# A nanobody against a family I36 peptidase inhibitor

The surface that this nanobody covers is made mostly of loops, together with a stretch of helix and a little strand. It belongs to a family I36 peptidase inhibitor from Micromonospora endophytica, and the sequence may represent one domain of that protein. Every structure and outcome here is a model's prediction, not a laboratory measurement.

Target sequence: MTAAAGVQAAPASDFAAQAKAAGLSTTDAKALQKRVDKALAETGGTQIAANKIDLKGATLTLVVPGEKHVRNLSRSGTAQLPLYYCNLYYFCAYTNPGQTGDMLALYFCNRIYNLPSYFSTGGSWVNNQTKGTQARLYYVAGGSVLTRPALSSEGNWNWVPYSSIRACT

Starting nanobody: QVQLQESGGGLVQAGGSLRLSCAASGSSLTIARGGWYRQAPGKQREFVAISYRDIGYYAGSVKGRFTISRDNAKNTVYLQMNSLEPEDTAVYYCNVRFGPRYYWGQGTQVTVSA

Computed backbone of the complex, before any changes:
Amino acid sequence: MTAAAGVQAAPASDFAAQAKAAGLSTTDAKALQKRVDKALAETGGTQIAANKIDLKGATLTLVVPGEKHVRNLSRSGTAQLPLYYCNLYYFCAYTNPGQTGDMLALYFCNRIYNLPSYFSTGGSWVNNQTKGTQARLYYVAGGSVLTRPALSSEGNWNWVPYSSIRACT
Amino acid sequence: QVQLQESGGGLVQAGGSLRLSCAASGSSLTIARGGWYRQAPGKQREFVAISYRDIGYYAGSVKGRFTISRDNAKNTVYLQMNSLEPEDTAVYYCNVRFGPRYYWGQGTQVTVSA
């Protein structure tokens, strides 16, 4: 009996075709899928695009190889760059400075989401929630701290001490 | 179930060295993140060192003196502690992540005498 049955990824050919339509080479699409598979093992959830995981009230979007910012990989083929800015009412955590790299976007209130283990010293975040709302960051060692209230951001953030985030209560 | 076995603690004079080990068993997964934390009497548990993909990150108070490493084949995390100071006296806890969960060791005492 494996836990893999609880993670229902779409067929790999569907996401590979999506990646190809978005301009990725076969090599880059395979590299991206390996990153997604590792992230799924750490976060759970369901893959919903070649570069996106649904976490039920949050999404994790992975940057395409060679790019700084996340974008949507739409099967419609539209050449829109995805908006890497944090959506209104969300709290967004990024792996790299200045809202670059992979993005964990939280939109359910009062739910705790684990940070992937690769969120490290050069991250960033945006608190674009309702004005005055504070996200709570939980330490791996126990305890927590509140962010500055929305609307706020940190362009260079050390994620290493933290295990998880609650966007609001 | 995941179990962590810590070893290597003890009593040492200031300036001395110790090497802590933390062997993890009970998981088929590779360690996603390994680390060491410590707690001195009357204080909260504090970060010491974390290993990511063979890159170490350290608390400012131990940088340059401590080195974290790991052996993924043995699911074991190490902390080499050099130039020990009395302020390093604490219970040291191993912390590892497998998949979505963090696990803690029982702690090993390190005592550094003046």
């Amino acid at each position: 009996m494996t836990a893999a049955a609880g993670v229902q990824a779409a067929p790999a050919s569907d996401f590979a075709a999506q990646a190809k339509a978005a301009g990725l080479s076969t090599t880059d699409a395979k590299a991206l899928q390996k990153r997604v598979d590792k992230a799924l093992a750490e976060t759970g959830g369901t893959q919903i695009a070649a570069n996106k995981i649904d976490l039920k009230g949050a999404t994790l979007t992975l940057v395409v190889p060679g790019e700084k910012h996340v974008r949507n990989l739409s099967r419609s083929g539209t050449a829109q760059l995805p908006l890497y800015y944090c959506n209104l009412y969300y709290f967004c955590a990024y792996t790299n400075p200045g809202q670059t790299g992979d993005m964990l976007a939280l939109y359910f209130c009062n739910r705790i989401y684990n940070l992937p283990s690769y969120f490290s010293t050069g991250g960033s975040w945006v608190n674009n929630q309702t004005k005055g709302t504070q996200a709570r960051l939980y330490y791996v060692a126990g305890g927590s701290v509140l962010t500055r209230p929305a609307l706020s951001s940190e362009g260079n953030w050390n994620w290493v001490p933290y295990s998880s985030i609650r966007a609001c209560t | 179930q995941v179990q962590l076995q810590e070893s290597g603690g003890g009593l040492v004079q200031a300036g001395g060295s110790l090497r802590l080990s933390c062997a993890a068993s009970g998981s088929s997964l590779t360690i996603a993140r390994g680390g060491w934390y410590r707690q001195a009497p009357g204080k909260q548990r504090e970060f010491v060192a974390i290993s990511y993909r063979d890159i170490g990150y350290y608390a400012g108070s131990v940088k340059g003196r401590f080195t974290i490493s790991r052996d993924n084949a043995k699911n074991t995390v190490y902390l080499q502690m050099n130039s020990l100071e009395p302020e390093d006296t604490a219970v040291y806890y191993c912390n590892v992540r497998f998949g979505p969960r963090y696990y803690w060791g029982q702690g090993t005492q390190v005592t550094v005498s003046a």

Residues are numbered sequentially along each chain, not by an antibody scheme. Each design adds one mutation to the template, the best design so far, and is compared with it.

At the start, the binder's CDR1 and CDR2 meet the target around S117 and V160, while CDR3 reaches E42, N114, L115, V140 and S163. The binder's framework also takes part: Y37, R45 and W104 gather around target A141, and F47 lies against target V160.

## CDR2, CDR3 and the target's loops

The first design changes Y to L at position 102, and the predicted verdict is a greatly impaired binder. This CDR3 tyrosine rests against target V140 and S163; with leucine, the model cannot place the binder reliably. Hydrophobic character alone seems insufficient here, and the template keeps tyrosine.

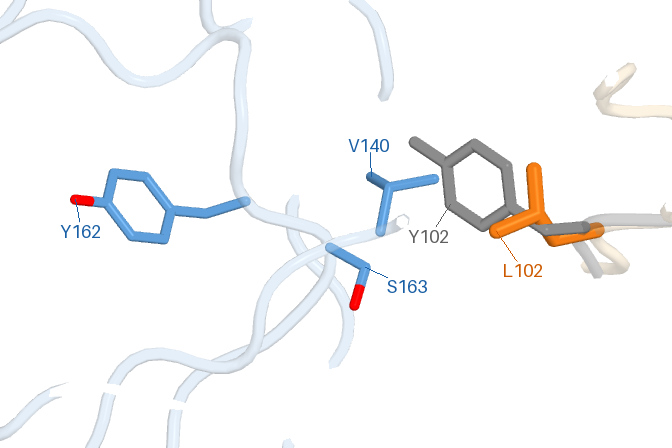
Y to L at position 102, overlaid on the earlier design's pose near target V140, Y162 and S163, with the old side chain gray, the new one orange and target residues blue. Dashes in these pictures mark polar contacts in a single prediction; the description keeps to bonds found in a majority of the models.

Changing Y to S at position 52, in CDR2, is predicted to enhance affinity. The tyrosine lies across target S117, Y118 and S120, whereas serine makes a hydrogen bond to the S117 backbone. The neighboring binder residue R53 also gains contact with target Y118. A small polar side chain may let the two loops fit together more closely. This design becomes the template.

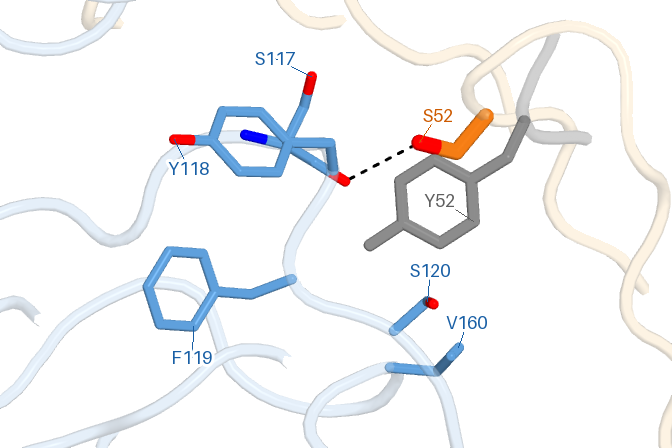
Y to S at position 52, with target S117, Y118, F119, S120 and V160.

The change of Y to W at position 102 seems, in the model, to hurt badly. The tyrosine's fit against target V140 and S163 gives way to a complex with no dependable arrangement. Tryptophan is aromatic too, but its larger ring system may not fit the space. The mutation is dropped.

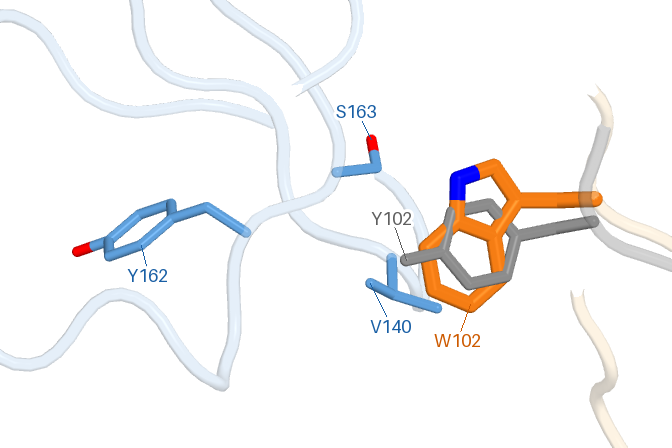
Y to W at position 102, with target V140, Y162 and S163.

With G to D at position 99, predicted binding is much weaker than in the template. This CDR3 glycine only grazes target A41 and E42, yet the aspartate variant has no convincing docked position. Aspartate could repel E42, crowd the helix or disfavor a backbone shape that glycine allows. Glycine stays.

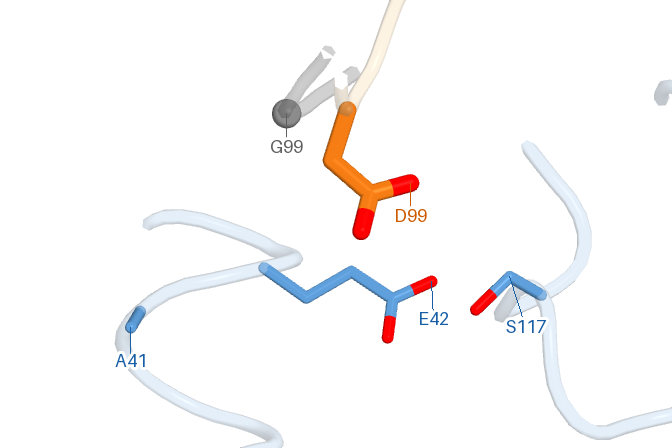
G to D at position 99, with target A41, E42 and S117.

Replacing Y with T at position 57 is a large predicted gain for binding. The CDR2 tyrosine leans on target S120, T121 and V160, while threonine just brushes S120 and V160. No new contact accounts for the gain, although the bulky ring may have hindered the fit of its neighbors. Threonine is carried forward.

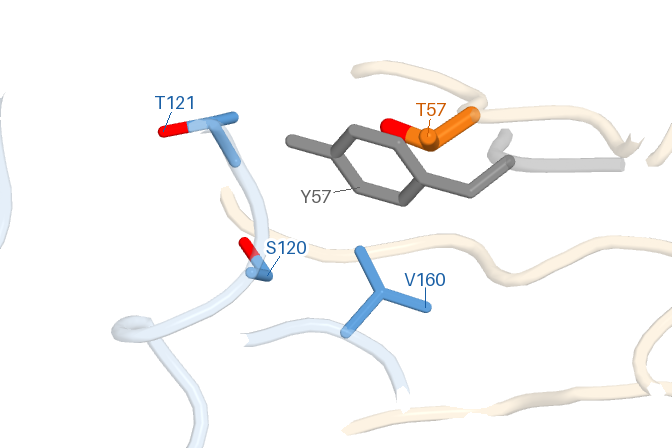
Y to T at position 57, with target S120, T121 and V160.

## CDR3 beside the helix

The expectation for P to L at position 100 is that it weakens binding. In this template, the backbone of the CDR3 proline forms a hydrogen bond to target N114. Leucine lies against target E42 and N114 but loses that bond, and the added contact apparently does not compensate. The template is unchanged.

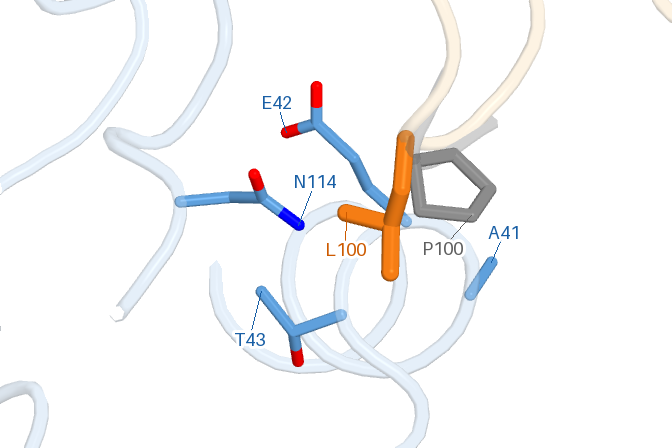
P to L at position 100, with target A41, E42, T43 and N114.

For R to K at position 97, the computed verdict is an impaired binder. The CDR3 arginine donates hydrogen bonds to the backbones of target E42 and L115. Lysine keeps the L115 bond and rests against E42, forming a salt bridge with it, but loses the bond to its backbone. Arginine's broad guanidinium group probably spans the two backbone sites better than a single amino group can, so arginine is retained.

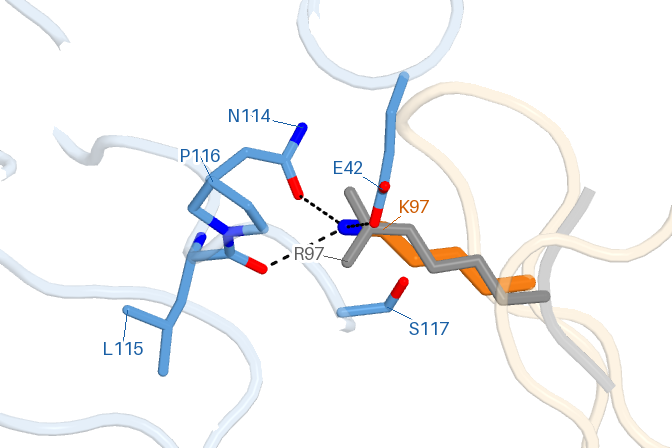
R to K at position 97, with target E42, N114, L115, P116 and S117.

Changing P to Y at position 100 is predicted to reduce affinity sharply. Tyrosine contacts target T43 and N114, but the backbone hydrogen bond to N114 disappears. Binder R97 also trades its bond to the target E42 backbone for a salt bridge, which suggests that the ring shifts CDR3. As with lysine at position 97, the charge pair does not appear to make up for lost backbone bonding. The design is set aside.

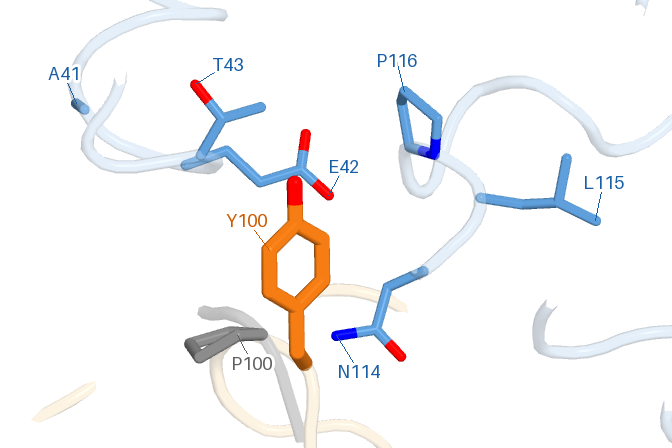
P to Y at position 100, with target A41, E42, T43, N114, L115 and P116.

## The flanks of the interface

The change of Y to F at position 102 appears highly damaging in the prediction. Phenylalanine keeps the ring that meets target V140 and S163 and lacks only the hydroxyl, yet the model settles on no trustworthy pose. The hydroxyl therefore seems to matter, though the contacts reveal no hydrogen bond to explain why. Tyrosine remains.

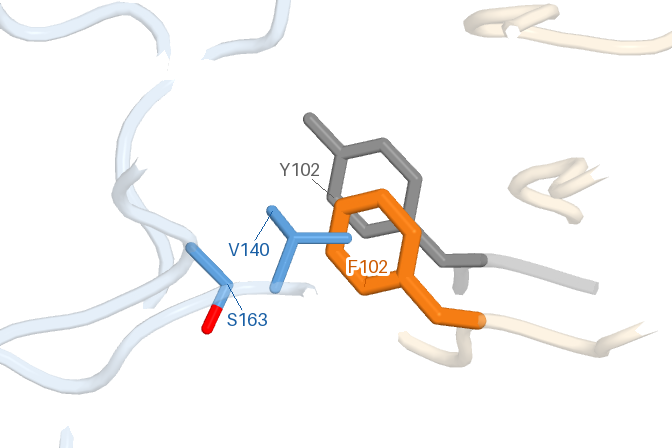
Y to F at position 102, with target V140 and S163.

With R to E at position 53, modelled binding is stronger than in the template. The CDR2 arginine lies against target Y118 and hydrogen-bonds to its backbone. Glutamate gives up that bond, keeps the side-chain contact and forms a salt bridge with target K38. Binder R97 also gains a salt bridge with target E42, this time without losing its backbone bonds. A negative charge plausibly suits the neighborhood of K38 better than a positive one. This design is the new template.

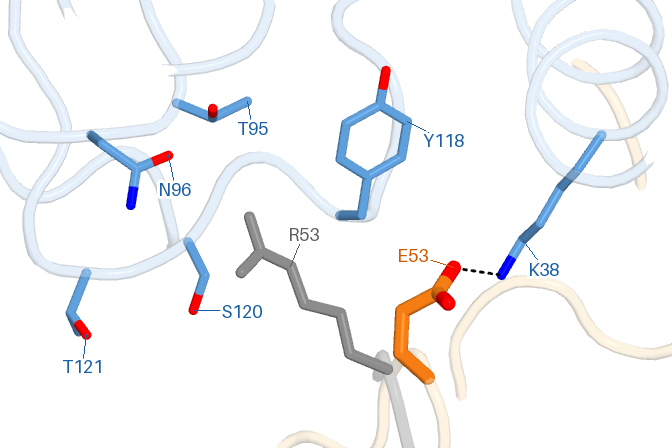
R to E at position 53, with target K38, T95, N96, Y118, S120 and T121.

Replacing Y with R at position 102 is a heavy predicted loss for binding. Arginine still reaches target S163 but no longer covers V140, a nonpolar side chain that is a poor partner for a charged group. Elsewhere, binder T57 gains contact with target V160, while binder R97 loses its salt bridge to E42. The mutation is not kept.

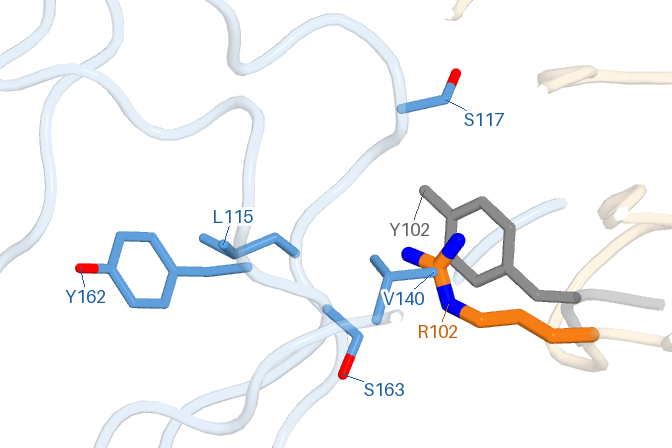
Y to R at position 102, with target L115, S117, V140, Y162 and S163.

## Contacts across the CDRs

On the present template, P to L at position 100 is expected to strengthen binding. The proline now only skims target A41, E42 and N114, without its earlier hydrogen bond. Leucine nestles against target E42 and T43, and its backbone restores the bond to N114.

The same mutation fared worse before, and the two templates differ only at position 53. In both comparisons, the favored residue is the one whose backbone bonds to N114, so that bond may matter more than the identity of the side chain. Leucine is carried forward.

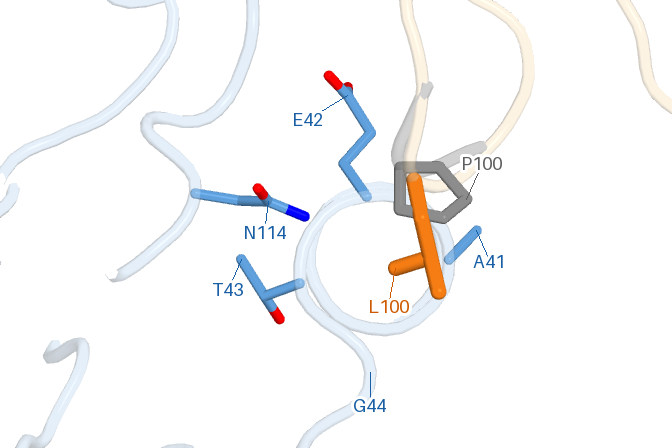
P to L at position 100, with target A41, E42, T43, G44 and N114.

For E to L at position 53, the predicted verdict is a severely impaired binder. Glutamate pairs with target K38 and lies against Y118; with leucine, the binder's placement becomes uncertain. Both glutamate and the earlier arginine make a polar contact here, which leucine's side chain cannot, and this may explain the loss. Glutamate stays.

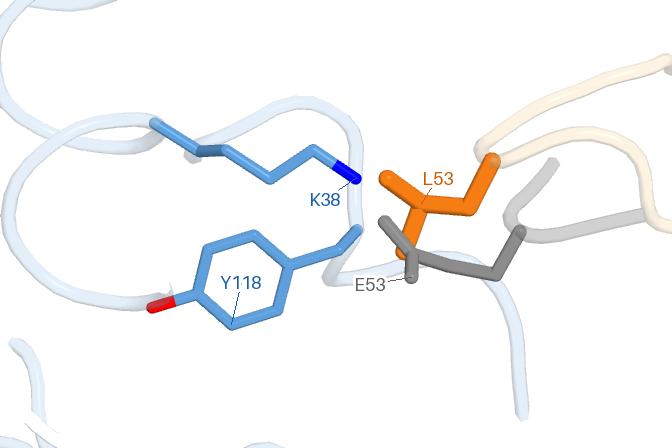
E to L at position 53, with target K38 and Y118.

Changing R to V at position 33, in CDR1, is predicted to reduce affinity greatly. Arginine rests on target S117 and hydrogen-bonds to the V160 backbone, whereas the short, nonpolar valine keeps only the S117 contact. Binder Y37 gains contact with target V140, but target E42 loses both its contact with binder A32 and its salt bridge with binder R97. The long arginine seems to help seat the whole interface, and it is retained.

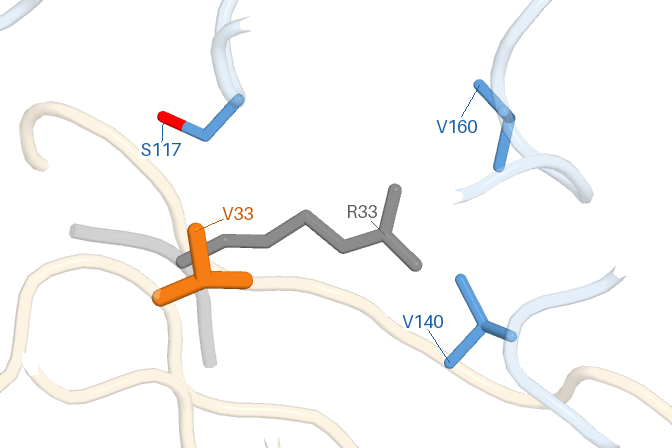
R to V at position 33, with target S117, V140 and V160.

The change of Y to M at position 102 looks very harmful to predicted binding. Methionine touches target V140 and S163 just as tyrosine does, and binder Y37 gains contact with V140. However, binder R97 loses its hydrogen bond to the target E42 backbone. A flexible chain may reach the same partners without holding CDR3 in the same way. The template stands.

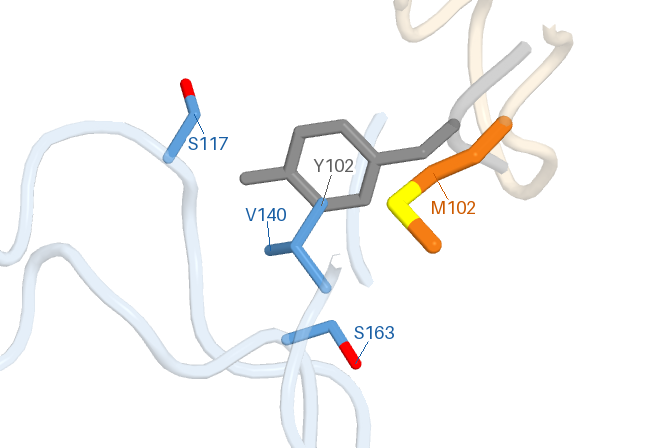
Y to M at position 102, with target S117, V140 and S163.

## The assembled interface

The best design carries Y to S at position 52, R to E at position 53, Y to T at position 57 and P to L at position 100. It is predicted to bind far better than the starting nanobody, and its interface is modelled with confidence.

Final nanobody: QVQLQESGGGLVQAGGSLRLSCAASGSSLTIARGGWYRQAPGKQREFVAISSEDIGTYAGSVKGRFTISRDNAKNTVYLQMNSLEPEDTAVYYCNVRFGLRYYWGQGTQVTVSA

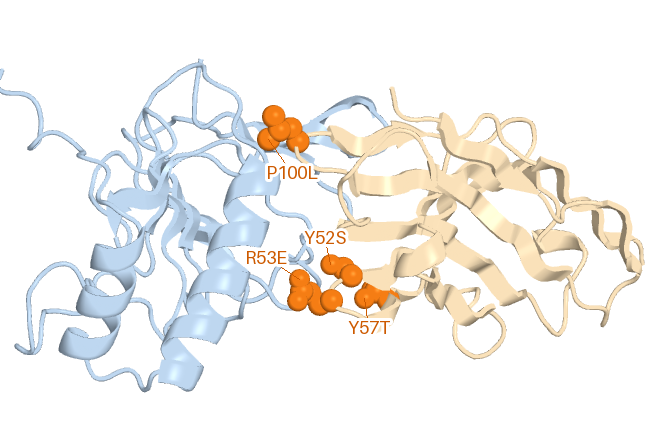
The whole final complex, with the target pale blue, the binder pale orange and the side chains that differ from the start as orange spheres.

## What the target wants from a binder

The predictions favor long hydrogen-bond donors that reach the target's backbone: binder R33 for V160, and binder R97 for E42 and L115. Against target V140 and S163 they favor tyrosine at position 102, where leucine, tryptophan, phenylalanine, arginine and methionine all fare far worse. Binder Y37, F47, I50 and W104 supply nonpolar contact around target V140, A141 and V160, although their importance is untested.

In CDR2, the predictions favor small polar side chains at positions 52 and 57, and glutamate at position 53 to pair with target K38. At position 100 they favor whichever residue preserves the backbone bond to target N114, which is leucine once E53 is present. They disfavor tyrosine at positions 52, 57 and 100, leucine at position 53, aspartate in place of G99, and shorter replacements for R33 or R97 that give up a bond to the target's backbone.